# A minibinder for a Hoyosella MarR-type protein

The target is an HTH marR-type domain-containing protein from Hoyosella, possibly just one domain of it: MAHALVPAEIADHTTCLLLRLGQVTYKLTEDVLAPFGLRTRHYTVLKALAASGPDGQHALGTKLRIDPATMVSVVDDLESLSCAERNRDPRDRRRVLVSITDKGRDLIGRADSALTELNDTLLVELTGGQRGDLHEILNKLCSGETMPAAFDQLRG

The starting design is a 91-residue minibinder: PATYREAAEAVKDLAEEAKRNPRISPEVKSLAALLAKYAQWVVDDPDEFGAEASLLQAKMIVRRADPGDVESIRRRVEELEREVRELKRRR

Co-folded model of the target and the binder:
């Protein structure tokens, strides 16, 4: 009771549960990534590059909903870690592409293992079926139209 | 210079001000009450995510209120947005 993440007075609001859980999981994810020299935003960019291949910095930021100034900083940091690099697009010399390196792929693989362990620890009180249902529900919210549009309007 | 704690403290103060404003609708007051609670959690354990989320909620409250009723709050939210953006660049 004294240790509940959300006071009973507002726990009936699903969005309050999401807000507090988001804050807690963000902090823990940052703690897991810190030994790798990564912030969550770095991990997100590396994962996108690993999944989809080289991309323009601005286009990547738009896809990931990361503002341009933050993207510059993130890619600079990733270059300093030798996990990403900027190269001229061979098809259009005016364009610069960001790509993940072999070191970046190795780092992501190790970070993924650590985040999987965190996930298993945090969800220990849920059955496997409940974990699957939770993932599906959260994914539906992230992939729908309402949440992304609302976020983009507040940013705009 | 703001820290993430200071940003959350400012959001909490704005939310408390909105809760007490007799010109603001009950709906907006309810949103302000939730924001005040969330901002306090961020003050107790600050980070970038919490500070940004509290600020986004403050922006939502300002957009739902009548403009004349919250003008000073809107200006302060806009200032906080600049400060948080600067904090993100340095970190």
């Amino acid at each position: 009771m004294a240790h509940a993440l959300v006071p009973a007075e507002i726990a009936d609001h699903t969005t309050c549960l999401l807000l507090r859980l988001g804050q807690v999981t963000y902090k823990l994810t940052e703690d897991v990534l810190a030994p790798f020299g990564l912030r969550t935003r770095h991990y997100t960019v590396l994962k996108a590059l690993a999944a989809s291949g080289p991309d323009g910095q601005h286009a990547l930021g738009t896809k990931l909903r990361i503002d341009p100034a933050t993207m510059v900083s993130v890619v600079d940091d990733l270059e300093s870690l030798s996990c990403a690099e900027r190269n001229r697009d061979p098809r259009d010399r005016r364009r610069v592409l960001v790509s993940i390196t072999d070191k970046g792929r190795d780092l992501i693989g190790r970070a993924d293992s650590a985040l999987t362990e965190l996930n298993d620890t945090l969800l220990v009180e849920l059955t496997g079926g409940q974990r699957g249902d939770l993932h599906e529900i959260l994914n539906k919210l992230c992939s729908g139209e309402t949440m992304p549009a609302a976020f983009d309007q507040l940013r705009g | 210079p703001a820290t993430y704690r200071e940003a959350a403290e400012a959001v909490k103060d704005l939310a408390e001000e909105a809760k007490r404003n007799p010109r603001i609708s009950p709906e907006v007051k309810s949103l302000a009450a939730l924001l005040a609670k969330y901002a306090q959690w961020v003050v107790d354990d600050p980070d970038e995510f919490g500070a940004e989320a509290s600020l986004l909620q403050a922006k939502m409250i300002v957009r739902r209120a009548d403009p004349g009723d919250v003008e000073s709050i809107r200006r302060r939210v806009e200032e906080l947005e600049r400060e948080v953006r600067e904090l993100k660049r340095r970190r």

The site includes a helical stretch of the target bearing Leu19, Gly22, Gln23, Tyr26 and Lys27, a positively charged patch at Arg39 and Arg41, and a C-terminal surface around Phe151 and Leu154. The binder meets it mainly with its second and third helices and the loop between them. Every structure here, and every gain, loss or tie in binding, is a computed estimate, not a measurement.

## The surface around the target's Leu19

The first candidate has threonine in place of Tyr38, a residue in the binder's second helix that rests against the target's Leu19. Should this mutation go forward into affinity maturation?

Yes, it is predicted to boost binding, and it gives us a new best design so far. Thr38 still touches Leu19, while the binder's Trp41 gains contact with that leucine and gives up the target's Pro7. Removing the bulky ring may let the tryptophan settle against this hydrophobic spot.

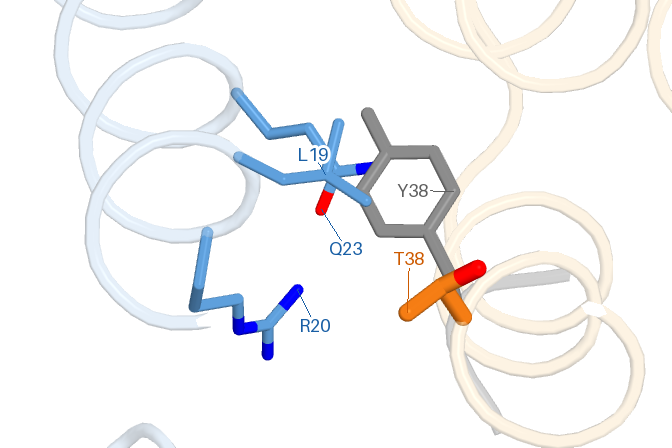
Threonine in place of Tyr38 near the target's Leu19, Arg20 and Gln23, with the old side chain gray, the new one orange and target residues blue. The close-ups each come from a single predicted structure, whose polar contacts are dashed; the text counts only contacts that most of the models share.

Ala53, in the binder's third helix, only grazes the same leucine. Does glutamine in place of Ala53 make a weaker binder?

No, predicted binding is about the same, and we keep alanine. Gln53 reaches far enough to lie against Leu19, but the binder's Met60 loses its contact with the target's Leu154. The gain and the loss may simply cancel.

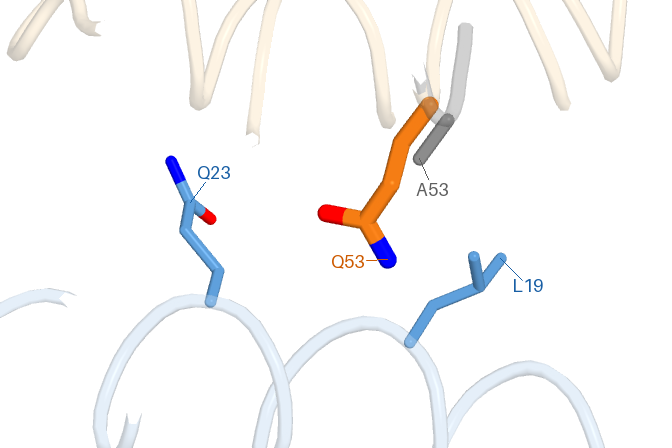
Glutamine in place of Ala53, with the target's Leu19 and Gln23.

## The target's Tyr26 and its charged neighbors

Glu48, in the binder's third helix, forms salt bridges with the target's Arg39 and Arg41. Is a candidate with glutamine in place of Glu48 worse at binding than the best design so far?

Yes, it is predicted to be far worse, and no reliable bound arrangement emerges. Glutamine is nearly the same size as glutamate but neutral, which suggests that the two arginines need a negative partner. Glutamate stays.

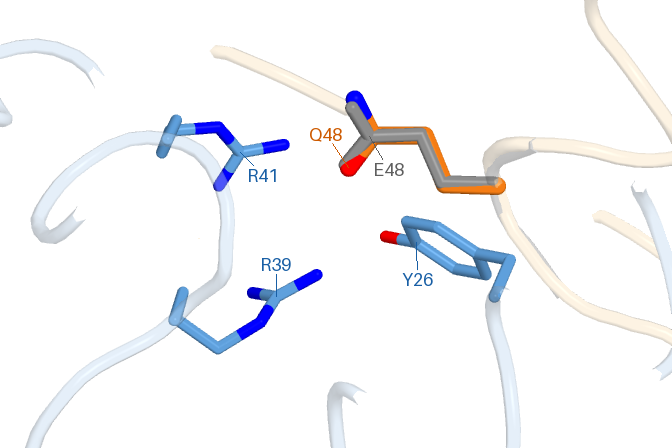
Glutamine in place of Glu48, overlaid on the earlier design's pose, with the target's Tyr26, Arg39 and Arg41.

Next door, the binder's Phe49 lies across the target's Gly22, Gln23 and Tyr26. Would you expect aspartate in place of Phe49 to improve binding or spoil it?

The prediction is that it spoils binding badly, leaving no dependable model of the complex, so we drop it. Glycine has no side chain, and a flat ring can lie close against a helix at such a spot. Aspartate probably covers too little of that surface, and burying its charge would be costly.

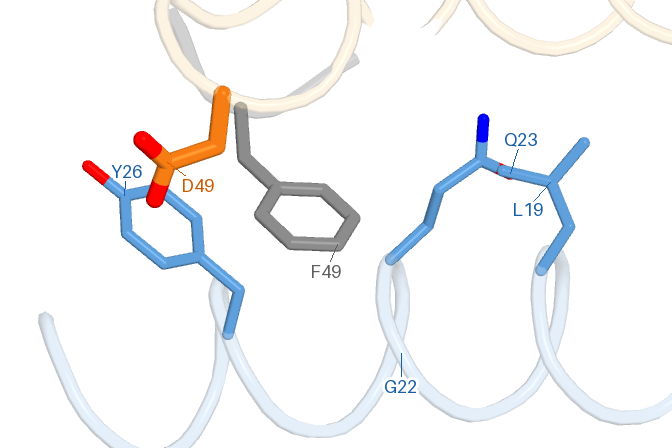
Aspartate in place of Phe49, laid onto the earlier pose, with the target's Leu19, Gly22, Gln23 and Tyr26.

In the loop just before that helix, the binder's Asp45 lies against the target's Lys27, making both a salt bridge and a backbone hydrogen bond. Is glutamine in place of Asp45 predicted to strengthen or weaken binding?

It is predicted to weaken it, and aspartate is retained. Gln45 merely brushes the target's Arg20 and Lys27, and the binder's Met60 comes away from Leu154. Losing the charge pair and the hydrogen bond is the likely cause, although the penalty is milder than for neutralizing Glu48.

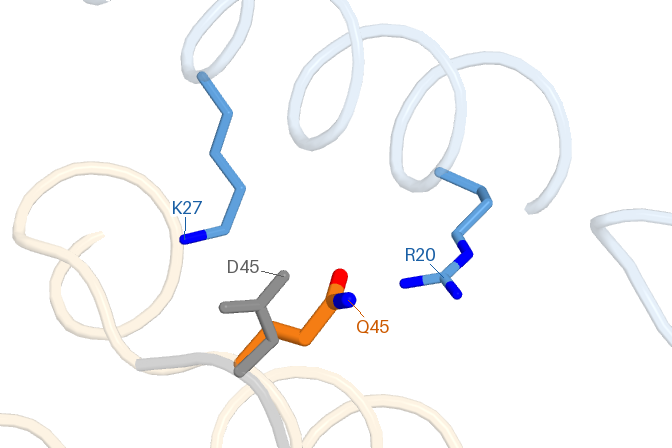
Glutamine in place of Asp45, with the target's Arg20 and Lys27.

Return to the binder's Phe49, the ring over the target's Gly22, Gln23 and Tyr26. If we put lysine in place of Phe49, would you call the result a stronger or a weaker binder?

Much weaker, by the prediction, and again the complex cannot be modelled with confidence. Phenylalanine stays. Since a short acid and a long base both fare badly, the likely problem is the loss of a broad, nonpolar ring, whichever charge replaces it.

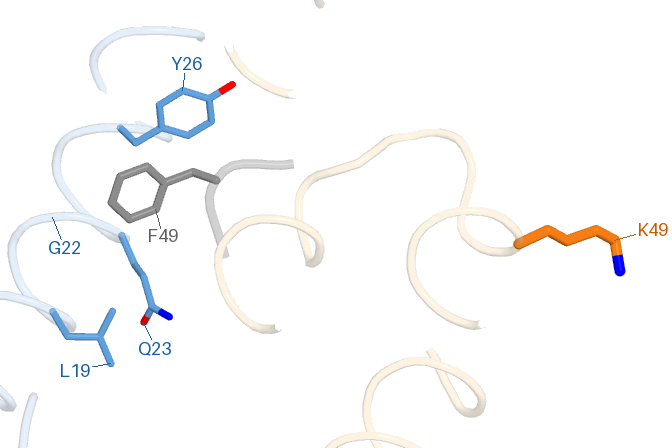
Lysine in place of Phe49, superimposed on the earlier pose, with the target's Leu19, Gly22, Gln23 and Tyr26.

## Facing the target's Arg39 and Arg41

The binder's Glu48 still pairs with these two arginines. Should aspartate in place of Glu48, one methylene group shorter, go into the next round?

Yes, the predicted boost is large, and this candidate becomes the best design so far. Asp48 keeps both salt bridges and adds a hydrogen bond to the target's Tyr26. The shorter, less flexible side chain seems to hold its carboxylate where all three partners can reach it. Meanwhile, the binder's Arg91, already near the target's Arg39, now also sits close to Arg41.

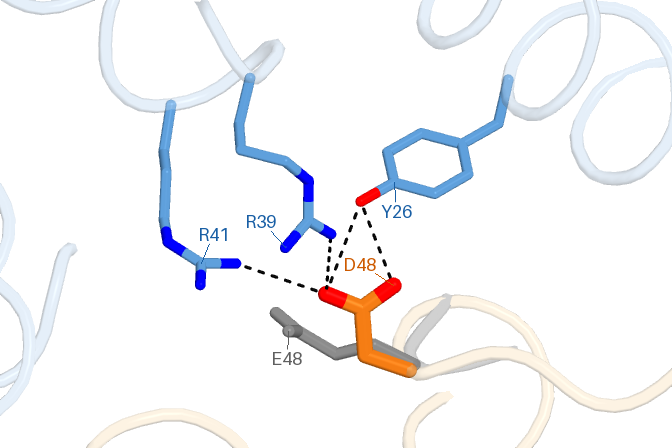
Aspartate in place of Glu48, with the target's Tyr26, Arg39 and Arg41.

Arg91 is the binder's last residue. It leans on the target's Arg39 and brings its positive charge near both arginines. Does serine in place of Arg91 weaken the binder?

No, predicted binding is stronger, and we carry serine forward in the best design so far. Ser91 makes backbone hydrogen bonds with Arg39 and Arg41. Removing the like charge probably relieves repulsion and lets the end of the chain approach. Because the new bonds involve backbone, the serine hydroxyl itself may not be what matters.

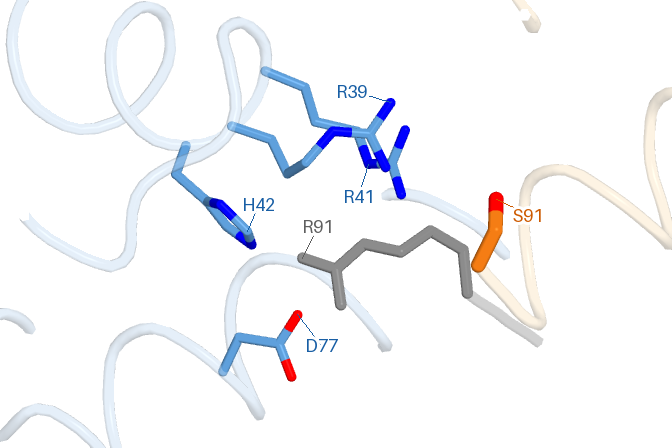
Serine in place of Arg91, with the target's Arg39, Arg41, His42 and Asp77.

The binder's Asp48 now lies against the target's Tyr26, hydrogen-bonds to it and bridges to both arginines. Is a candidate with serine in place of Asp48 worse at binding than the best design so far?

Yes, far worse in the prediction, with no trustworthy placement on the target, so it is set aside. Serine is small and can form hydrogen bonds, but it cannot form salt bridges. As with glutamine, polarity appears to be no substitute for charge.

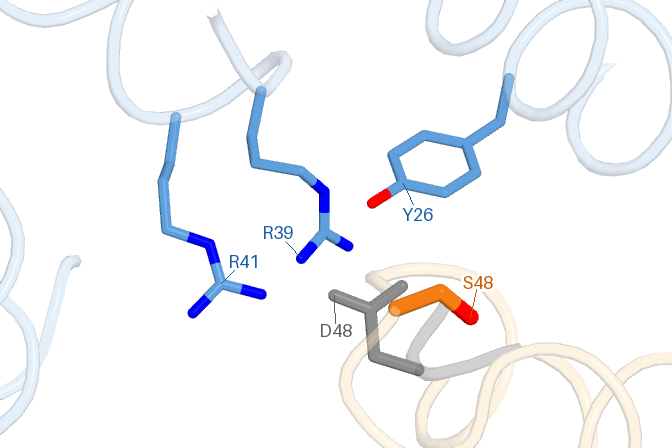
Serine in place of Asp48, with the target's Tyr26, Arg39 and Arg41.

Now consider glutamate in place of Asp48, which restores the original residue opposite Tyr26 and the arginines, this time with Ser91 present. Does that tend to improve binding or spoil it?

It spoils predicted binding by a wide margin, and aspartate stays. Glu48 makes both salt bridges but loses the hydrogen bond and the packing with Tyr26. Charge alone therefore seems insufficient: the length of the side chain carrying it matters too.

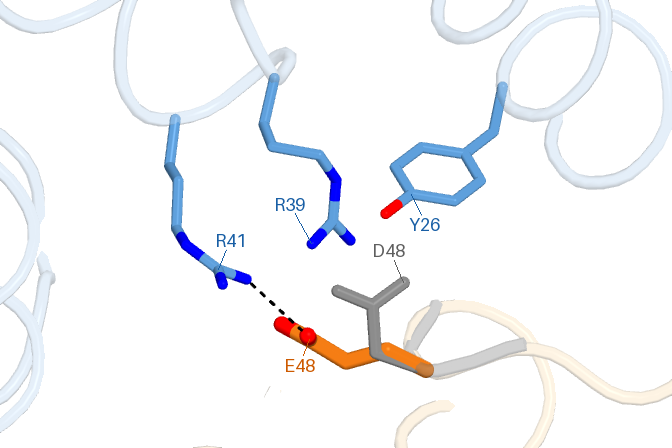
Glutamate in place of Asp48, with the target's Tyr26, Arg39 and Arg41.

## The target's C-terminal surface

Farther along the binder's third helix, Lys59 rests on the target's Leu154 and hydrogen-bonds to its backbone. Is leucine in place of Lys59 predicted to strengthen or weaken binding?

It is predicted to weaken it greatly, and we keep lysine. Leu59 finds no lasting contact with the target, and the binder shifts position: its Trp41 picks up the target's Gln23, while its Asp45 loses the backbone hydrogen bond to Lys27. Lysine offers a long hydrocarbon stem and an amino tip, a combination that probably anchors this end of the interface. Leucine has neither the reach nor the side-chain donor.

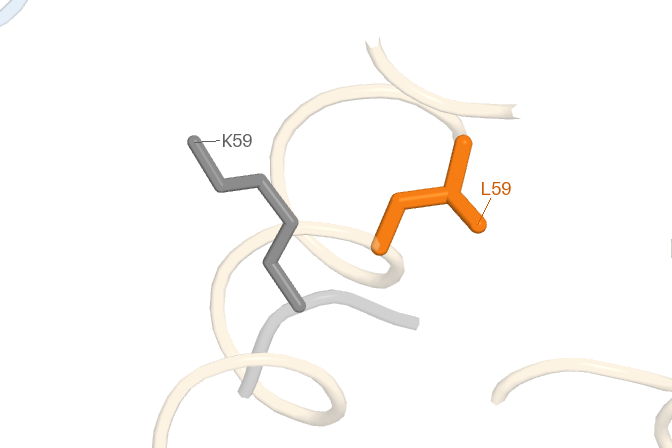
Leucine in place of Lys59, with the old binder laid onto the new pose and no target residue near enough to draw.

The binder's neighboring Met60 also touches the target's Leu154. If we put tyrosine in place of Met60, is the result a stronger or a weaker binder?

Neither, as predicted binding is comparable, and methionine remains. Tyr60 lies against the same leucine, and the binder's Lys88 gains a backbone hydrogen bond with the target's Arg41, to no clear benefit. Either large side chain seems able to supply the nonpolar contact.

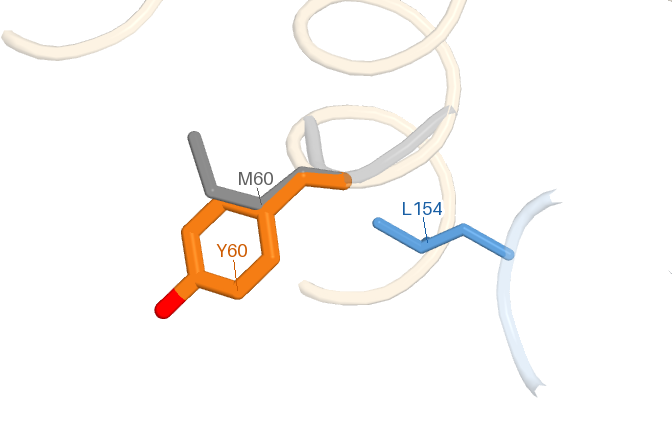
Tyrosine in place of Met60, with the target's Leu154.

## The binder's second and third helices

Ser54, in the binder's third helix, has no consistent contact with the target. Should methionine in place of Ser54 go forward?

No, it is predicted to undermine binding severely. Met54 makes no regular contact either, while the binder's Lys37 gains contact with the target's Ile10 and its Pro46 gains a backbone hydrogen bond with Lys27. These contacts do not explain the loss. The larger side chain might disturb the binder's own packing, but that is conjecture.

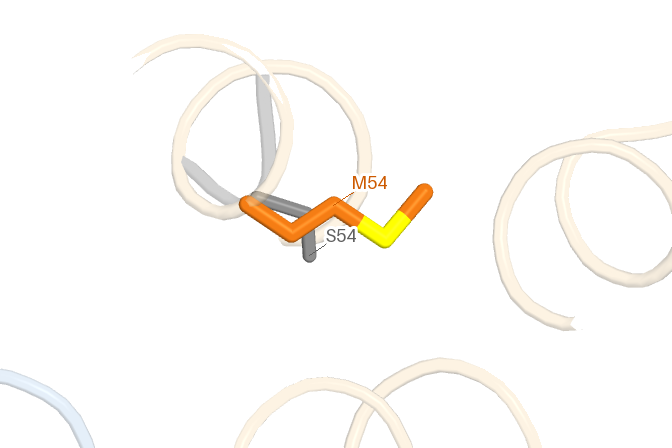
Methionine in place of Ser54, with no target residue close enough to show.

Val42, in the binder's second helix, just skims the target's Gln23. Does isoleucine in place of Val42 make a weaker binder?

Yes, a far weaker one by the prediction, with no convincing bound structure, so valine stays. So slight a contact hardly accounts for this. Perhaps there is no room for even one more carbon, either within the binder or against the target.

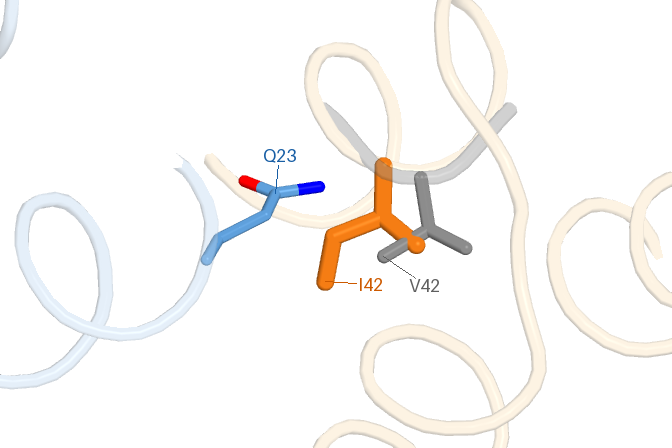
Isoleucine in place of Val42, overlaid on the earlier pose, with the target's Gln23.

Back in the third helix, the binder's Asp48 engages the target's Tyr26, Arg39 and Arg41. Is a candidate with valine in place of Asp48 worse at binding than the best design so far?

Yes, it is predicted to be much worse, and it is not kept. Val48 still lies against Tyr26, but the hydrogen bond and both salt bridges are gone. New contacts elsewhere, from the binder's Trp41 to Gln23 and from its Pro46 and Asp47 to Lys27, do not compensate. A compact shape without the carboxylate appears to be too little.

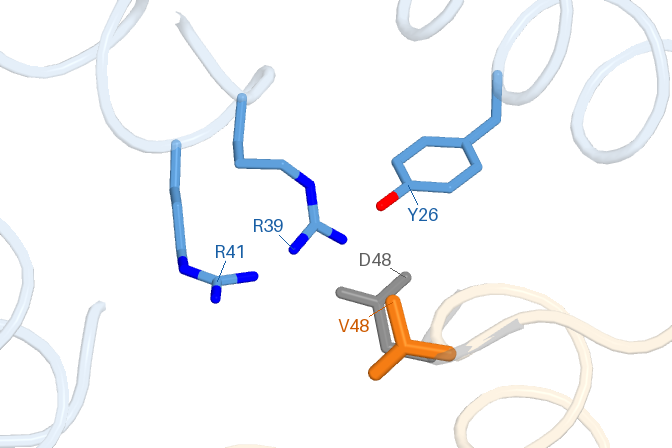
Valine in place of Asp48, with the target's Tyr26, Arg39 and Arg41.

## What the target wants

The best design overall carries threonine in place of Tyr38, aspartate in place of Glu48 and serine in place of Arg91. It is predicted to bind far better than the starting design, and its interface is modelled with confidence.

Its sequence is: PATYREAAEAVKDLAEEAKRNPRISPEVKSLAALLAKTAQWVVDDPDDFGAEASLLQAKMIVRRADPGDVESIRRRVEELEREVRELKRRS

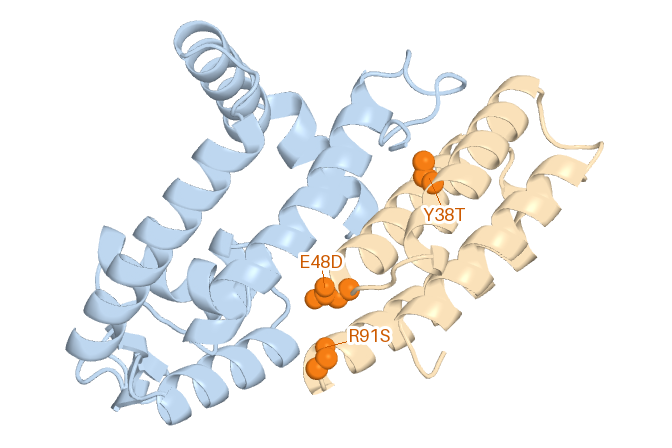
The whole final complex, with the target pale blue, the binder pale orange and the side chains that differ from the start as orange spheres.

The predictions favor a short acid at binder position 48, where aspartate serves the target's Tyr26, Arg39 and Arg41 together. Glutamate does much less well, as do all the neutral residues tried. Beside it, they favor the ring of Phe49 over the target's Gly22, Gln23 and Tyr26, an acid at position 45 for Lys27, and a small, uncharged side chain at position 91.

Around the target's Leu19, they favor a compact threonine at binder position 38, with Trp41 alongside. At the target's Leu154, they favor Lys59 for its reach and its hydrogen bond, while position 60 accepts methionine or tyrosine. The changes they warn against are removing the charge at 45 or 48, putting a charge at 49, bringing an arginine up to the target's arginine pair, and swapping Lys59 for leucine. Added bulk at 42 or 54 also fares badly, even though those residues make little or no contact with the target.